The target is a phage associated protein, with this sequence: MDNQQRYWLVGASWNGVDHQDEKFVKNHIWVLGWGIDEDKVQFEAAKEIRPGDRIAIKRMKGRGNPMIAIKHIGIVKGVVEDDERVICSVDWIGINLERDVASKGCYASVHGPFVRSPETSAWINEIFSL

We start from a minibinder of 67 residues: SEALDEIAKAIVAYLIKSATEEDIRRISRAYEGIELAQYRFIRILLKMGLPPEIVRKIFPAIYDIIQ

In silico complex, binder last:
Amino acid sequence: MDNQQRYWLVGASWNGVDHQDEKFVKNHIWVLGWGIDEDKVQFEAAKEIRPGDRIAIKRMKGRGNPMIAIKHIGIVKGVVEDDERVICSVDWIGINLERDVASKGCYASVHGPFVRSPETSAWINEIFSL
Amino acid sequence: SEALDEIAKAIVAYLIKSATEEDIRRISRAYEGIELAQYRFIRILLKMGLPPEIVRKIFPAIYDIIQ
Repeated sequence: MDNQQRYWLVGASWNGVDHQDEKFVKNHIWVLGWGIDEDKVQFEAAKEIRPGDRIAIKRMKGRGNPMIAIKHIGIVKGVVEDDERVICSVDWIGINLERDVASKGCYASVHGPFVRSPETSAWINEIFSL
Repeated sequence: SEALDEIAKAIVAYLIKSATEEDIRRISRAYEGIELAQYRFIRILLKMGLPPEIVRKIFPAIYDIIQ
């Protein structure tokens, strides 16, 4: 089996309105927002992020908009989790991007891993091209 | 590890009792650029009872993000 590059789309707008992405970029991290019970799924998903994965901060563009905005892209350098947080160190290689892409249902805090396939490759390129 | 826990307890006891602004600055500088280690240390310091305002002085950026 080949080792395919893994890609993640993540949120950085806590409670939908508290935008943390500038702080994350400045401090070379991404943090999963503190969650309630429904965040158990997102917490378990975030625990699967590994060094070398690609990560993109996305932002919703408003109710009913089928597009999401890609704000920043990076390379995960490390991951720490405990009973309260998942936190990644990230080399943010593209910041303050202006990329609108199809949402593909990616409205929660963590989506992935995505790998390239005939169905995803163009979409991944739209998000993660430099 | 148990050894890491004992070191953290000793650091906390020292910091509660006698931390100076210079001690805070040294710790902050030693952890510069290693944000995941800062997070781990914040968690240890808070659990051991170091006052939150002291923890924030050491690691202001990461502390403010996770609080």

Every structure and effect described here comes from computer prediction, not measurement.

Our first round tries L36H, in the binder's third helix, and the mutation is predicted to be deleterious. It trades a greasy leucine for a polar ring, but neither version can be placed reliably on the target, so contacts offer no explanation. The starting design remains the reference, meaning the best design so far.

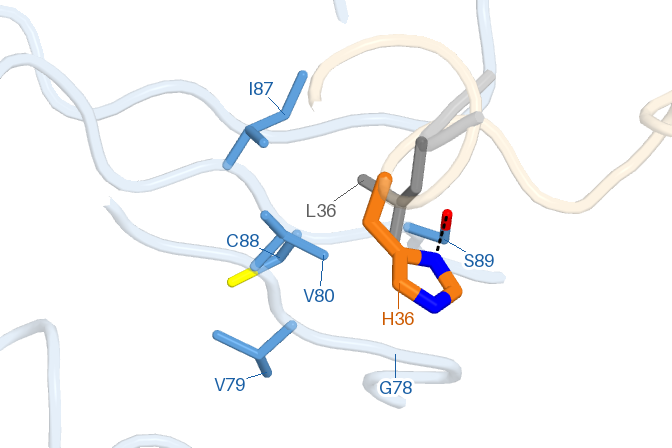
L36H near target residues V80, I87 and S89, with the old side chain gray, the new one orange and the target's residues blue. Dashes in these pictures mark polar contacts in a single prediction; the discussion ignores those that don't recur across predictions.

Next comes Y39A, a turn along the same helix, which underperforms in silico. Alanine gives up both the aromatic ring and the hydroxyl of tyrosine, though without a trustworthy pose we cannot say what they were touching.

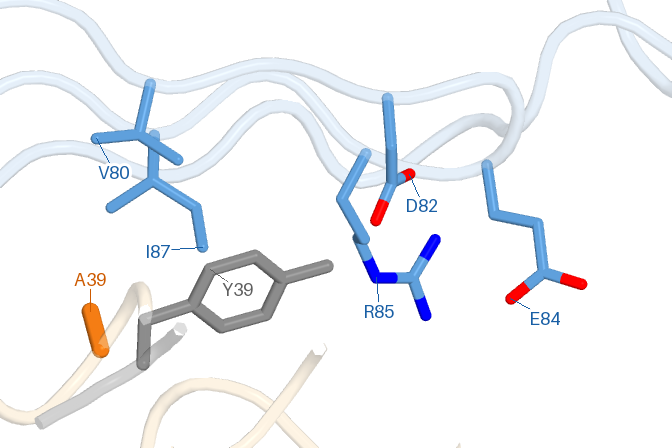
Y39A with target residues V80, D82, R85 and I87.

Over in the binder's fifth helix, I65F is predicted to diminish binding. The side chain stays hydrophobic but becomes larger and flatter, and the binder's placement remains uncertain.

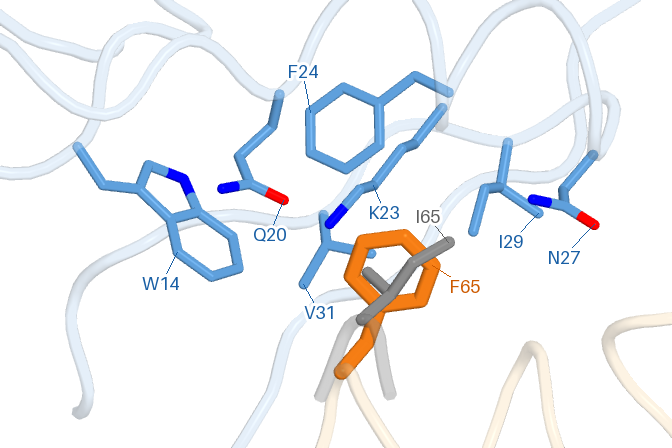
I65F among target residues K23, F24, N27 and I29.

Back in the third helix, Y39R also underperforms in silico. A flexible, positively charged side chain replaces the ring, and still no dependable complex emerges.

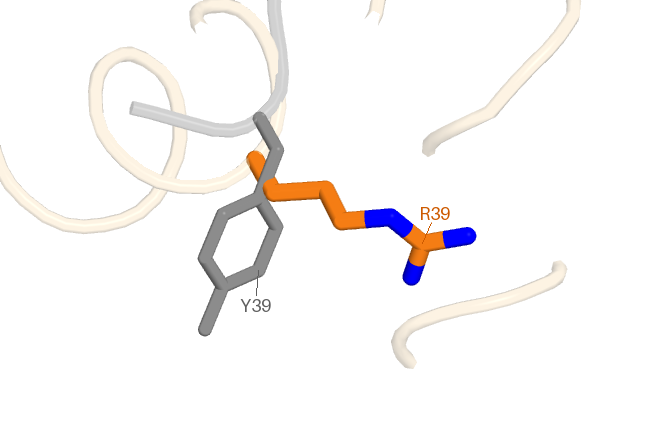
Y39R, with the old binder laid onto the new pose and no target residue near enough to draw.

Now take A61G, in the fifth helix, which is predicted to be beneficial. The binder acquires a credible pose, in which G61 only grazes the target's N27. Perhaps removing the methyl group lets the helix settle against the target, since so faint a contact explains little by itself. We carry A61G forward in the reference.

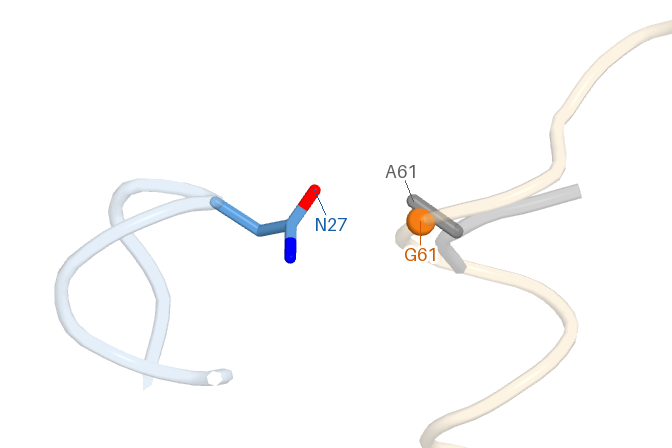
A61G beside target residue N27.

On that background, Y39Q is predicted to be strongly deleterious. In the reference, the binder's Y39 lies against the target's V80, D82, R85 and I87 and forms a hydrogen bond with D82. With glutamine, the pose becomes uncertain again. Glutamine can form hydrogen bonds too, which suggests that the broad ring matters.

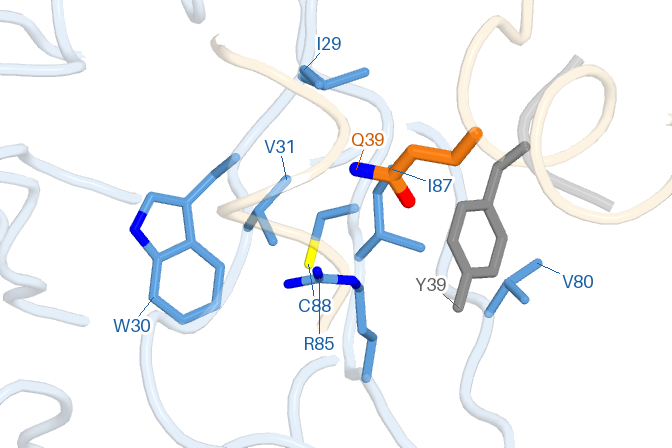
Y39Q laid onto the earlier design's pose, with target residues including V80, R85 and I87.

The following round, E35H in the third helix, underperforms badly in silico. Glutamate rests against the target's H28 and I29, whereas the histidine variant has no reliable placement. Its ring may be an awkward fit there.

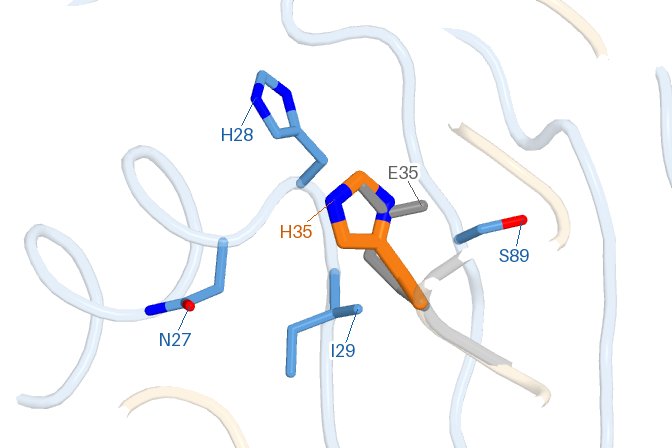
E35H near target residues N27, H28, I29 and S89.

With L36M, predicted binding diminishes sharply. The binder's L36 nestles against target strand residues G78, V79, V80, I87, C88 and S89, and with methionine we lose any convincing pose. Methionine is also hydrophobic, but longer and more flexible, so this patch seems to care about shape.

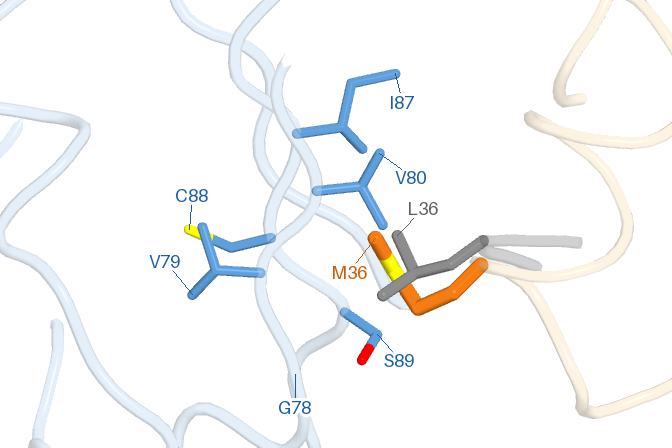
L36M with target residues G78 to V80 and I87 to S89.

Then we have E35P, which is predicted to boost binding greatly. Proline touches the target's H28 and I29, just as glutamate did, so new partners are not the reason. Its ring may hold the backbone in a useful shape while offering I29 a compact nonpolar surface. E35P joins A61G in the reference.

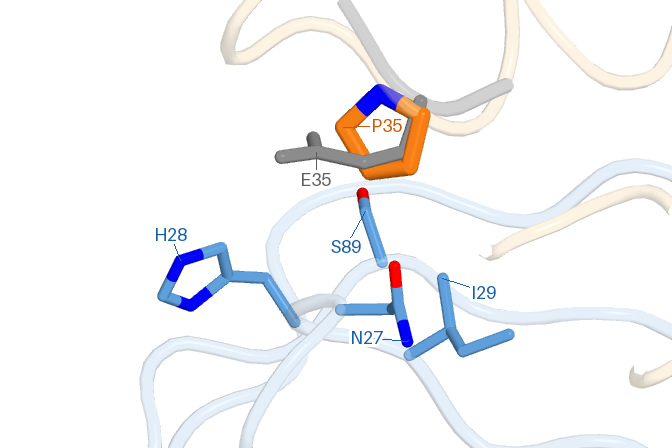
E35P alongside target residues H28 and I29.

In the fifth helix, I65L is predicted to be deleterious. Both isomers contact the target's K23, F24, N27 and I29, but elsewhere the binder's R43 loses its salt bridge to the target's D83. Moving the branch in the side chain may shift how the whole binder sits.

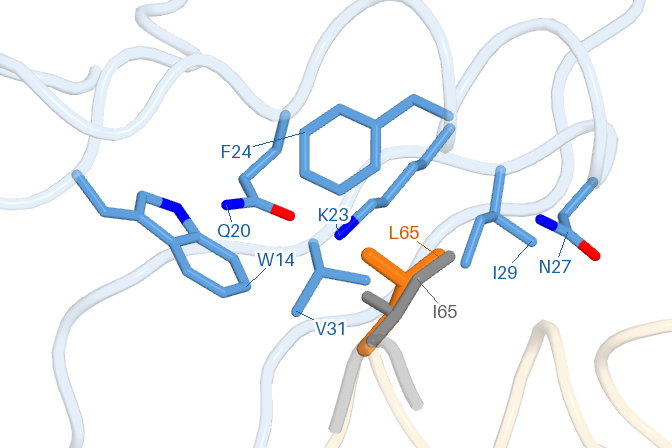
I65L with target residues K23, F24, N27 and I29.

Our next mutation, L45A in the third helix, outperforms the reference in silico. Neither leucine nor alanine makes lasting contact with the target here, yet the binder's R40 gains a salt bridge to the target's D82. The effect is presumably indirect, perhaps through altered packing within the binder. We keep it, so the reference now carries E35P, L45A and A61G.

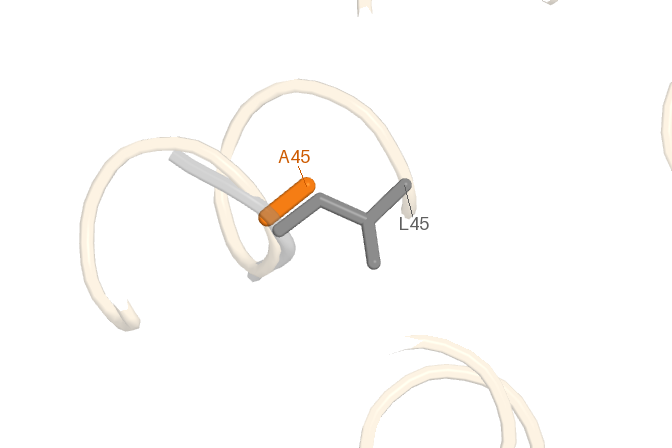
L45A, with no target residue close enough to show.

L36A comes next, and it is predicted to be highly deleterious. Leucine covered the target's strand patch around V80 and I87, and with alanine the binder can no longer be placed with confidence. A lone methyl group is probably too small to cover that surface.

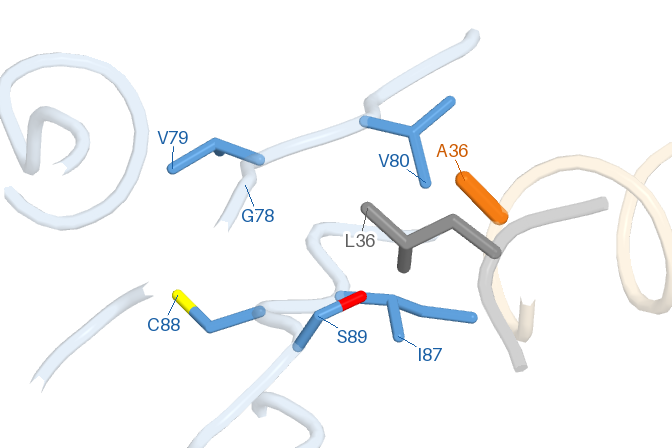
L36A by target residues G78 to V80 and I87 to S89.

When we try P35Q, the design underperforms in silico. In the current reference, proline touches the target's I29. Glutamine reaches H28 as well, but the binder's I62 loses contact with the target's N27. Reaching another neighbor apparently does not make up for giving up proline's rigidity.

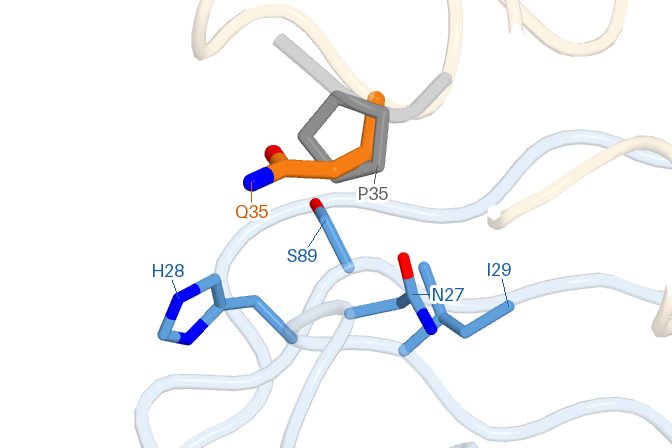
P35Q next to target residues N27, H28 and I29.

At the adjacent position, L36F is predicted to diminish binding severely. Phenylalanine meets the same strand residues as leucine, and the binder's I65 even gains contact with the target's V31. The contacts therefore do not explain the loss, although a bulky, flat ring may touch the same surface while fitting it less well.

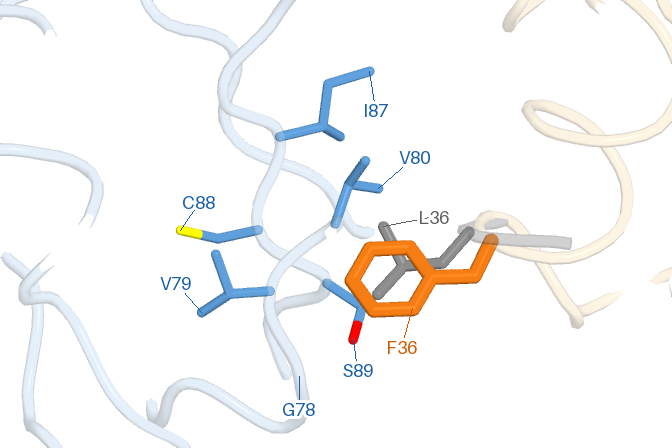
L36F with target residues including V79, V80, I87 and C88.

The round with P35T gives a strongly deleterious prediction. Threonine still touches the target's I29, but the binder's neighboring L36 comes away from the target's C88. This fits the idea that proline helps position the surrounding helix.

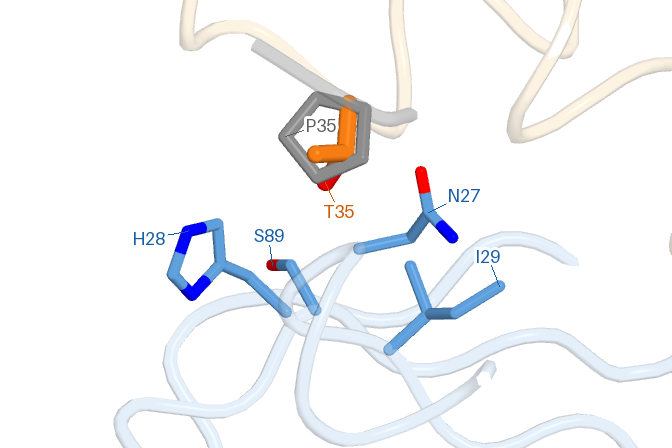
P35T near target residues H28, I29 and S89.

Returning to the fifth helix, I65T underperforms in silico. Threonine keeps contact with the target's F24 and I29 and forms a hydrogen bond to N27, but gives up isoleucine's packing against K23 and N27. The new polar bond seems to be worth less than the nonpolar coverage it replaces.

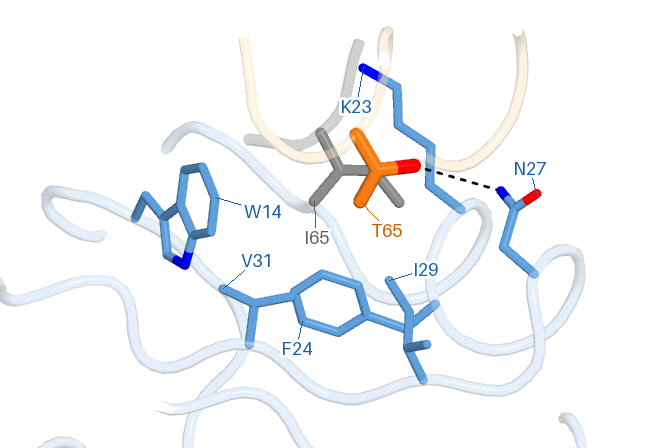
I65T amid target residues K23, F24, N27 and I29.

We now meet Y39A again, this time on the current reference, where it is predicted to diminish binding greatly. Alanine retains only the target's I87, losing V80, R85 and D82, hydrogen bond included. The binder's R43 now lies against I87 and R85, bringing positive charges close together. Meanwhile the binder's P35 loses the target's I29, and L36 loses I87 and C88. Tyrosine thus appears to support the seating of this whole stretch.

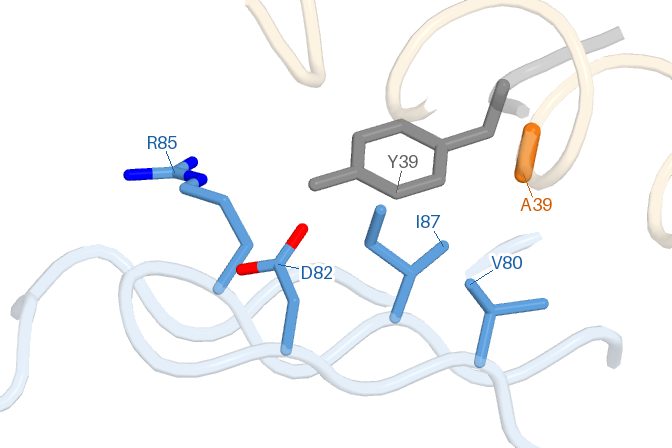
Y39A beside target residues V80, D82, R85 and I87.

With L36I, the predicted effect is deleterious. Isoleucine keeps the target's G78, V79, V80 and S89 but misses I87 and C88. Branching closer to the backbone probably prevents it from spanning the patch as leucine does.

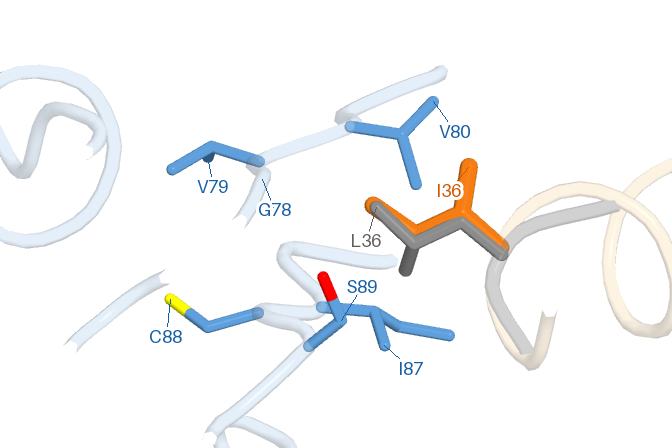
L36I with target residues G78 to V80 and I87 to S89.

The best design of the series therefore carries E35P, L45A and A61G, and it far outperforms the start in silico. Here is its sequence: SEALDEIAKAIVAYLIKSATEEDIRRISRAYEGIPLAQYRFIRIALKMGLPPEIVRKIFPGIYDIIQ

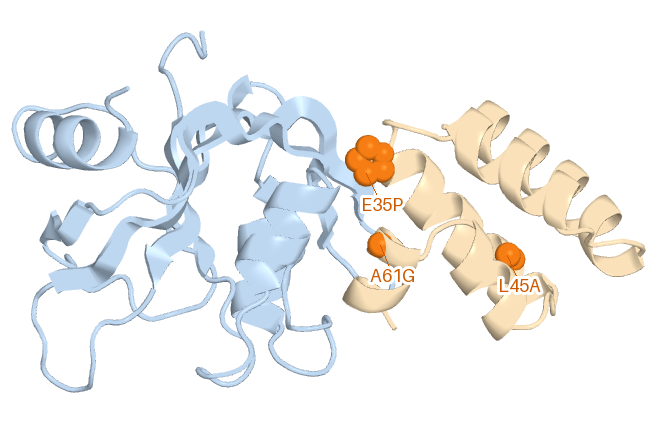
The whole final complex, with the target pale blue, the binder pale orange and side chains that differ from the start as orange spheres.

So what does this target want from a binder? The predictions favor closely fitted hydrophobic side chains with complementary charges alongside. On the binder's third helix, position 36 calls for leucine over the target's strands, ahead of every smaller, bulkier, more polar or differently shaped residue tried. Position 39 calls for tyrosine, which combines broad packing with a hydrogen bond to the target's D82. Proline is preferred at 35, against the target's I29, over the charged and polar alternatives. The binder's R40 and R43 supply salt bridges to the target's acidic loop, D82 to E84, although neither arginine is varied here.

On the fifth helix, the predictions favor isoleucine at 65, near the target's F24 and I29, over leucine, phenylalanine or threonine. The binder's I62 adds packing against the target's N27 and I29, and I66 makes a backbone hydrogen bond to the target's R85. Smaller residues are favored at binder positions 45 and 61, despite little or no direct contact. Above all, the predictions argue against trimming L36 or Y39, and against assuming that a similar side chain, or an added contact, will give a better fit.